Side-chain substitutions in an antibody Fv against an ATP synthase subunit

The target was the ATP synthase F1 complex delta/epsilon subunit N-terminal domain-containing protein from Bacteroidota, possibly just one domain of it.

Target sequence, whose residues carry no prefix: MKLEIISPEKTYFKGDVDSVTLPGILGPFQILNNHAPLISLLTKGLIEFSTNGHIKEMKISDGFVEVSNNNITVCIDPIKKKVKLDE

Starting Fv, numbered sequentially along its heavy (H:) and light (L:) chains: VH: QVQLVQSGAEVKKPGSSVKVSCKASGYTSGFYAISWVRQAPGQGLEYLGIILVLIKRINYNEKFKGRVTITADKSTSTAYMELSSLRSEDTAVYYCARINLGYSSPYYGFEVWGQGTMVTVSS VL: DVVMTQSPLSLPVTLGQPASISCRSSQSLLDSFQPIILYWFQQRPGQSPRRLIYEVSKRDSGVPDRFSGSGSGTDFTLKISRVEAEDVGVYYCMQFNFRQSTFGQGTKLEIK

The two are predicted to dock like this:
């Protein structure tokens, strides 16, 4: 799968991933290979993704996600929170 | 506060096209969508489509697919709706409305509307 | 496609009396990933639509507490506990879906 995490001003991550866990409004949910098409809102919480055998985390305040054909685009609002990627 | 300002009223002949603009002011950041809705005289609200501005994702009401084109210009904060092959039944007030994305539930969808653009199609 | 059906389409009401408007969807609006996104709009004569209720039952700022929304699944209701003269207009329900959204036909509220 390909993951892209963006704001109006910059790209925070772009690359291949094995899994993505997202902070959905109704609770955390996971995207794996061949997930059905989805557009959903995200709330304050943690994005967790597995890339190249490493787990990375990123804290967000709000956002939305589009999933289509193994492409995952996560859009976040940079005004509300600093974004950190931890290894 | 966010405001949506639409272009002025238009009178068009059958078979022509119209392009209505919707400029956002007072809000310059975040993710948003612009939806278009019309209302014929004495009739109800009819959804035309939506554009998710950042990712340029566009979805149309199937009734209008092929005749409606929705676009946006991020640099001017302006969305556009173009309707082609105009007929008399396309006479309506055309509205834009804003959907804020990435905010908690109380702040999304159709809170802010444009003032409307009257489009009259007559011979 | 989801069809939204309002009842009644015309609603004459005596001042000070309650009013109730029904909105029914052709399929369940329940979603696994987000809350039901159902709006109620008021359109006064000669004006743009105004959002009254979002997310089924949440009242917008500046909307009087005599307005309330309720429902789930396929059945949704807008209630006005005591109708005032300023409430004259047309009321629309709308389901929101990023792929497609639909309005009800509208309910014209009049003072008899």

Every structure and outcome here was computed by prediction, and none was measured in an experiment.

The first variant, L:F33R, was predicted to be tolerated, scoring about level with the starting design, which remained the parent. In CDR-L1, the phenylalanine had rested against the target's F29 and L38. Arginine kept those contacts and added a hydrogen bond between its backbone and that of L26, suggesting that its long aliphatic stem could stand in for the ring.

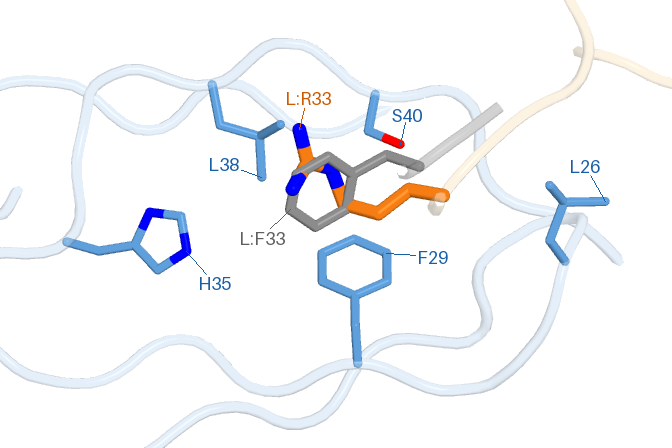
L:F33R with target residues L26, F29, H35, L38 and S40, showing the old side chain in gray, the new one in orange and the target's residues in blue. These views use one predicted model apiece and draw its polar contacts as dashes; the text counts only contacts that most of the models share.

H:S104H, in CDR-H3, left predicted affinity essentially unchanged. Serine had only grazed D62 in this model, and histidine did the same. The larger side chain found no new partner and was not kept.

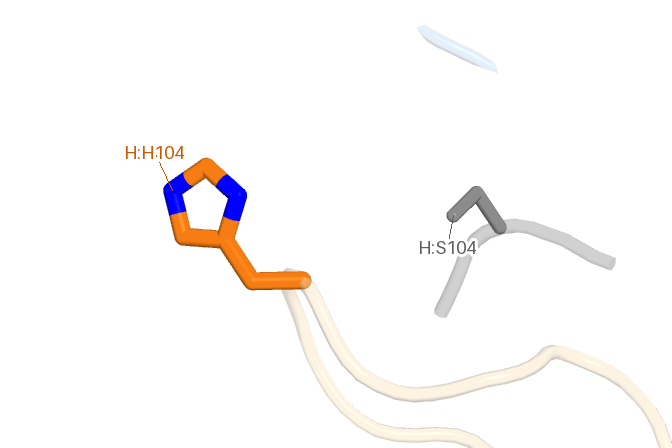
H:S104H, with the old binder laid onto the new pose.

In CDR-H1, H:F31R was predicted to be severely damaging. The phenylalanine had been nestled among I6, S7, P8, F64, C75 and I76, a mostly nonpolar patch. The variant could not be placed on the target with confidence, so its contacts are unknown, but the cost of burying a charge there is a likely explanation.

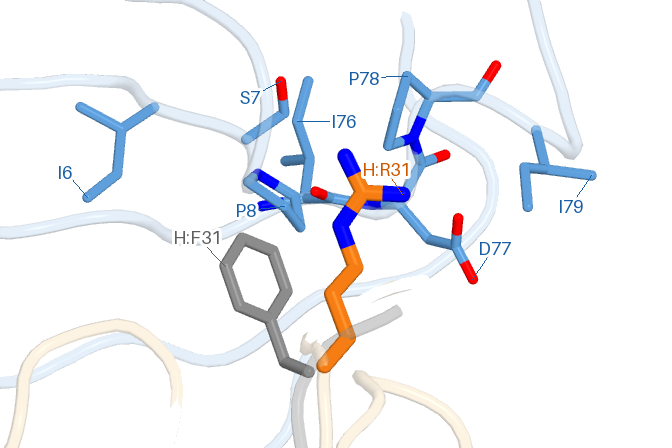
H:F31R laid onto the parent's pose, with target residues including I6, S7, P8, I76 and D77.

The CDR-H3 substitution H:G102R was predicted to improve binding, and this variant became the parent. Glycine had made only faint contact with L41, D62 and G63. Arginine lay against D62 and formed salt bridges with D77 and E87, while H:F31 exchanged its contact with S7 for one with G63. The side chain that had fared so badly on a nonpolar patch probably helped here because it met acidic partners.

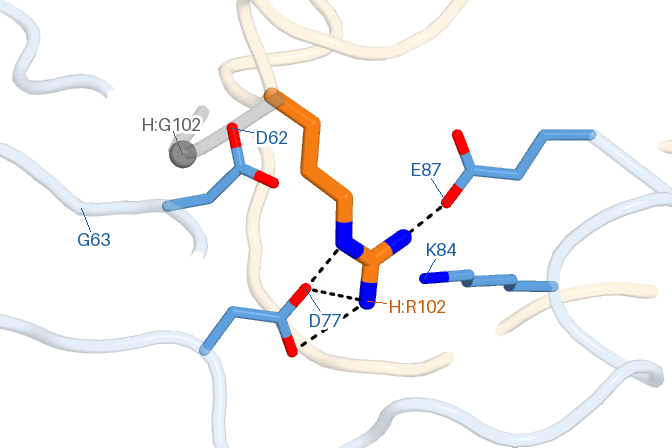
H:G102R with target residues D62, G63, D77, K84 and E87.

One position earlier in the loop, H:L101R scored far below the new parent. Leucine had made hydrophobic contact with L41 and F64, whereas arginine merely brushed D77, and the whole pose moved. H:I55 gained a contact with T73, but H:R102 lost its salt bridge to D77 and H:S104 lost the hydrogen bonds it made to D62 in this parent. Nearby acidic residues apparently could not make up for removing a nonpolar anchor.

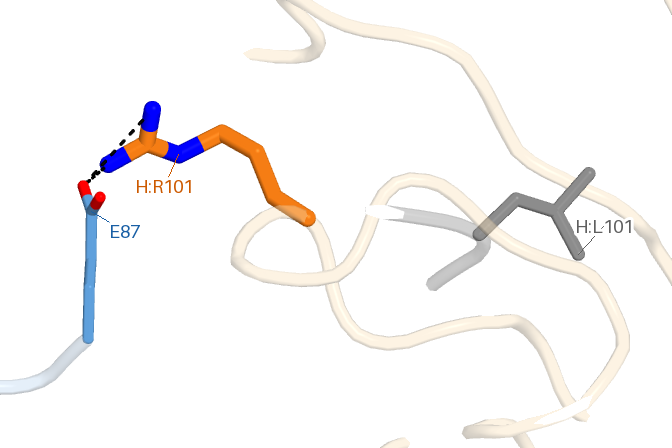
H:L101R with target residue E87, the old binder laid onto the new pose.

Predicted affinity was higher with H:L54M, in CDR-H2, and the substitution was carried forward. Leucine had touched P8 and C75, and methionine retained both while extending to I6 and S7. Its longer, unbranched and flexible side chain plausibly followed this surface more closely.

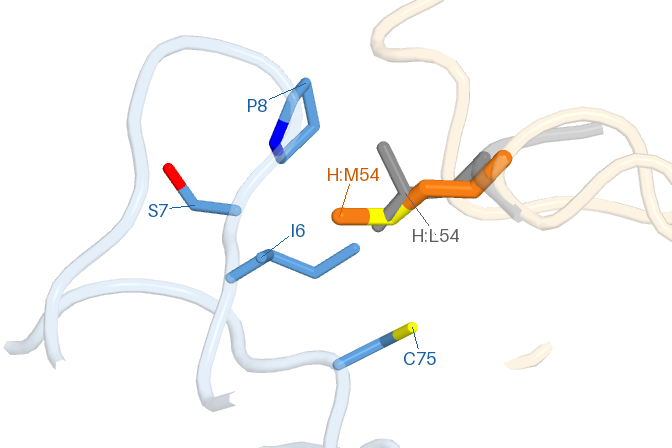
H:L54M with target residues I6, S7, P8 and C75.

H:Y108E, in CDR-H3, was predicted to impair binding. The tyrosine had leaned on L41, but glutamate made no lasting contact with the target. Although H:F31 picked up P8, the backbone hydrogen bond from H:Y103 to D62 disappeared, as did the contact between L:Q34 and S40. A carboxylate is a poor partner for leucine, and the ring may also have helped hold its neighbours in place.

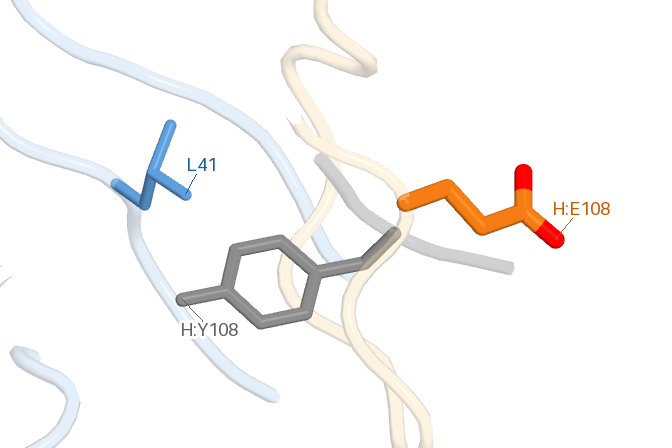
H:Y108E with target residue L41.

The double variant H:F31W + L:D31Y had a much lower predicted affinity than the parent. Tryptophan remained against D62, G63, C75 and I76 and reached P8 and D77, but gave up F64. In CDR-L1, the aspartate had just skimmed L26, and tyrosine found no stable partner. L:F33 and L:Q34 gained hydrogen bonds, while H:I55 lost E66, H:L101 lost L41 and H:Y103 lost its bond to D62. The bulkier indole may have unsettled the heavy-chain contacts, but neither substitution was tried alone, so the blame cannot be assigned.

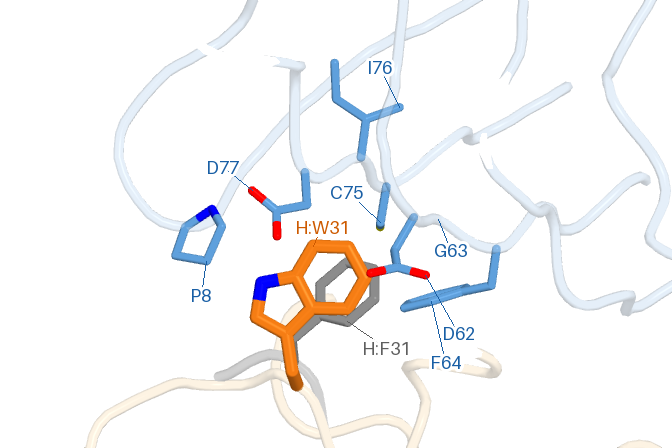
H:F31W with target residues P8, D62, G63, F64, C75, I76 and D77.

L:Q34V, in CDR-L1, scored below the parent. Glutamine had lain against S40 and hydrogen-bonded to the backbone of I39 and L41. Valine made only glancing contact with L26 and S40. It is shorter and has no amide, so the loss of those bonds to the target's strand is the likely cause.

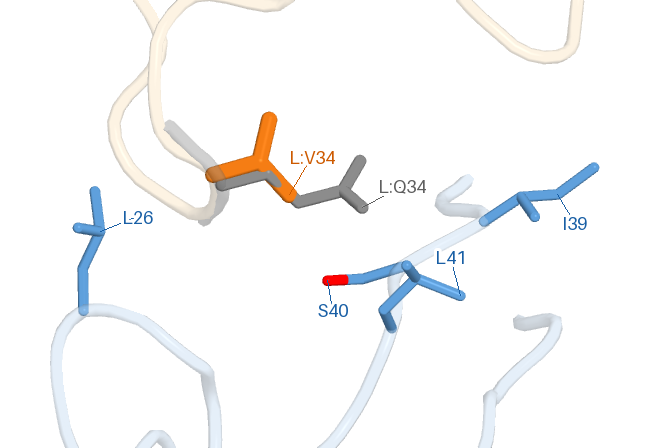
L:Q34V with target residues L26, I39, S40 and L41.

Removing a hydroxyl from CDR-H3 with H:Y103F was predicted to be damaging. Phenylalanine preserved the contacts with I25 and L41, yet the residue's backbone hydrogen bond to D62 was gone, and L:Q34 came away from S40. Because that bond involved the main chain, the hydroxyl may have acted indirectly, by influencing how the loop sat.

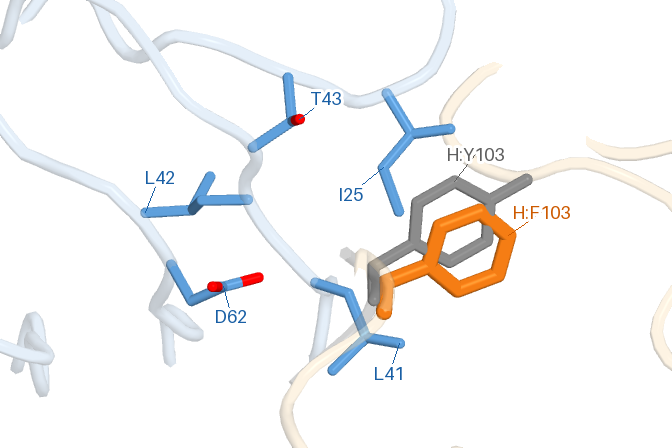
H:Y103F with target residues I25, L41, L42, T43 and D62.

Together, H:R102Y + L:S32F were predicted to impair binding sharply. Tyrosine touched D62 and D77 but could not reproduce the arginine's salt bridge to D77. In CDR-L1, phenylalanine made no more than the marginal contact with L26 that serine had. Elsewhere, H:F31 traded G63 for I6, S7 and P8, and H:M54 lost S7 and C75. The missing positive charge is the more obvious suspect, although the pairing leaves this unproven.

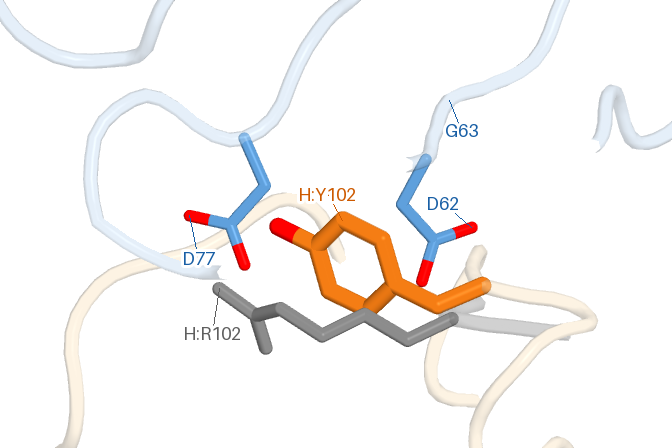
H:R102Y with target residues D62, G63 and D77.

The combination H:R57T + L:R99Y was predicted to be advantageous and became the parent. In CDR-H2, threonine stayed in contact with E66, replacing the arginine's salt bridge with a hydrogen bond. In CDR-L3, where arginine had touched only I39, tyrosine spread across P37, L38 and I39 and hydrogen-bonded to the backbone of L38 and I39. That blend of ring packing and polar bonding could explain the gain, but no variant separated the two substitutions.

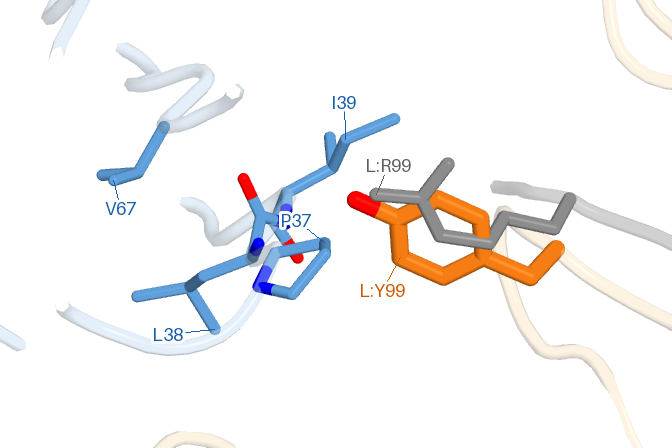
L:R99Y with target residues P37, L38, I39 and V67.

Against this parent, H:I55Y in CDR-H2 gave a far lower predicted affinity. Isoleucine had sat against F64 and E66. Tyrosine kept F64 but met I6 and C75 in place of E66, while H:M54 lost I6 and H:T57 lost both its packing and its hydrogen bond with E66. The large ring seems to have made its new contacts at its neighbours' expense.

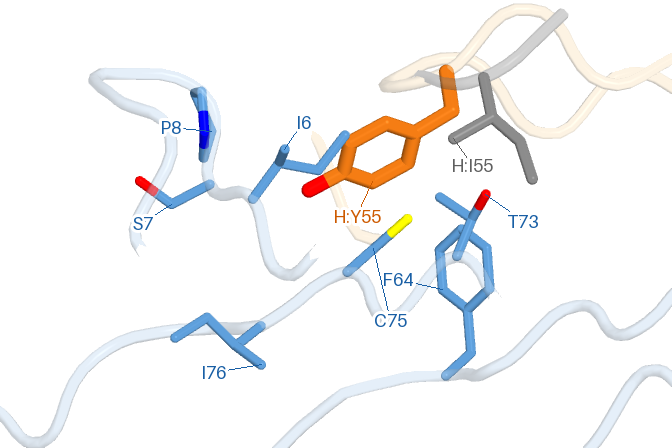
H:I55Y with target residues including I6, P8, F64, T73 and C75.

Back in CDR-H3, H:Y103M scored below the parent. Methionine still reached I25 and L41, but the backbone hydrogen bond to D62 was lost, and H:Y108 parted from L41. Phenylalanine had lost the same bond, so nonpolar contact alone, whether aromatic or not, appeared insufficient to replace this tyrosine.

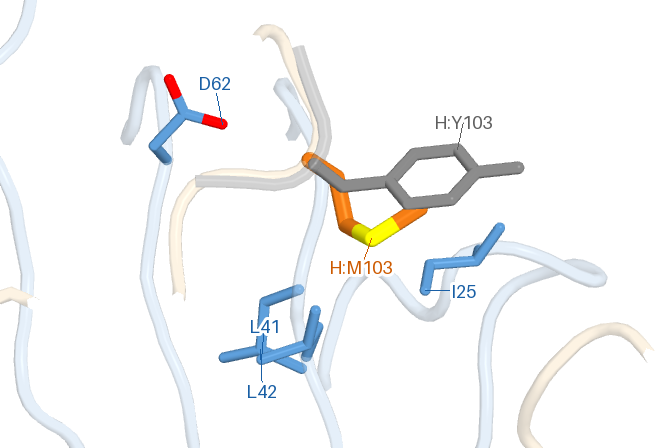
H:Y103M with target residues I25, L41, L42 and D62.

H:M54F, in CDR-H2, was predicted to impair binding. In this parent, methionine had covered I6, S7, P8, F64 and C75, of which phenylalanine retained only I6 and P8. H:F31 also gained S7 while losing G63 and D77. With both leucine and phenylalanine scoring below methionine, flexible reach probably mattered more here than hydrophobic bulk.

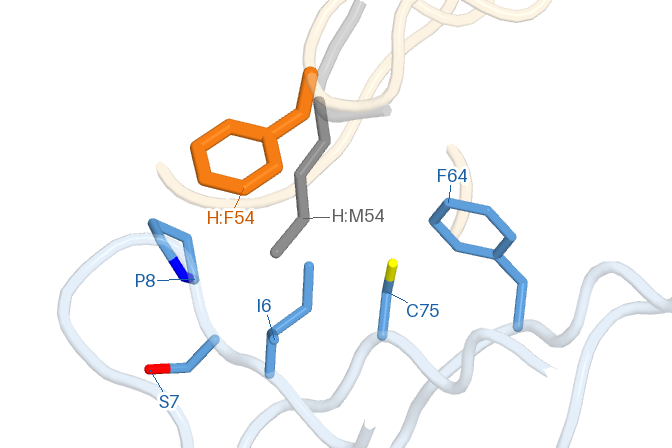
H:M54F with target residues I6, S7, P8, F64 and C75.

With L:F33N, in CDR-L1, predicted affinity stayed about the same, and the parent was retained. Asparagine kept F29, let go of L38 and formed a main-chain hydrogen bond with the backbone of L26, while H:Y103 lost contact with L41. Arginine had made the same bond at this position, which may have offset the loss of the ring in both variants.

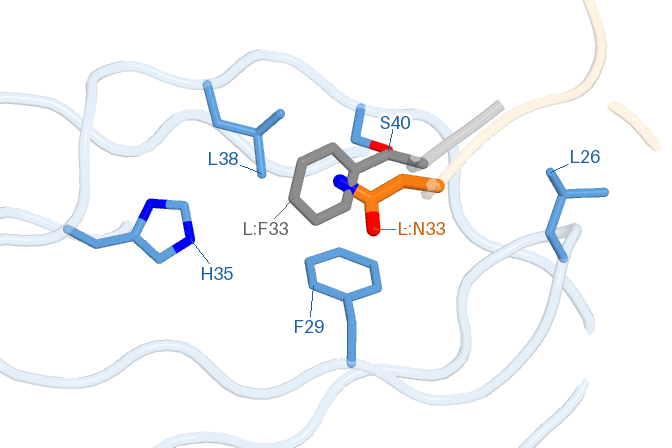
L:F33N with target residues L26, F29, H35, L38 and S40.

The best design overall carried H:G102R + H:L54M + H:R57T + L:R99Y. It scored far above the starting design, and its interface was predicted with confidence.

Its sequence: VH: QVQLVQSGAEVKKPGSSVKVSCKASGYTSGFYAISWVRQAPGQGLEYLGIILVMIKTINYNEKFKGRVTITADKSTSTAYMELSSLRSEDTAVYYCARINLRYSSPYYGFEVWGQGTMVTVSS VL: DVVMTQSPLSLPVTLGQPASISCRSSQSLLDSFQPIILYWFQQRPGQSPRRLIYEVSKRDSGVPDRFSGSGSGTDFTLKISRVEAEDVGVYYCMQFNFYQSTFGQGTKLEIK

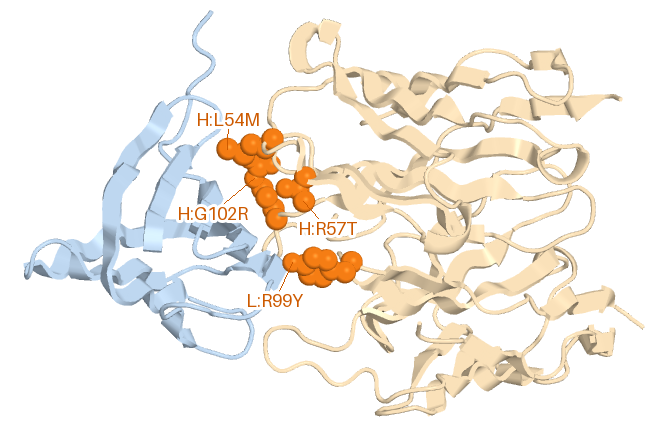
The whole final complex, with the target in pale blue, the binder in pale orange and the side chains that differ from the start as orange spheres.

Against this target, the predictions favor closely fitted nonpolar side chains on the patch around P8, F64 and C75. That means phenylalanine at H:31, flexible methionine at H:54 and aliphatic residues at H:55 and H:101, alongside H:L52, which was never varied. At the acidic D62 and D77, they favor a long, positively charged side chain at H:102. Next to it they prefer tyrosine at H:103, which covered I25 and L41 while its backbone bonded to D62, and they support keeping H:Y108 against L41.

Along the stretch from P37 to L41, the predictions favor side chains that both pack and hydrogen-bond to the target's backbone: glutamine at L:34 and tyrosine at L:99, the latter judged only together with threonine at H:57. L:P35 and L:F98 added nonpolar contacts but went untested, while L:33 and H:104 accepted the replacements tried. The predictions argue against charge at H:31, H:101 or H:108, against aromatic rings at H:54 or H:55, and against purely nonpolar replacements at L:34 or H:103. Less certainly, since each came in a pair, they also disfavor tryptophan at H:31 and giving up the charge at H:102.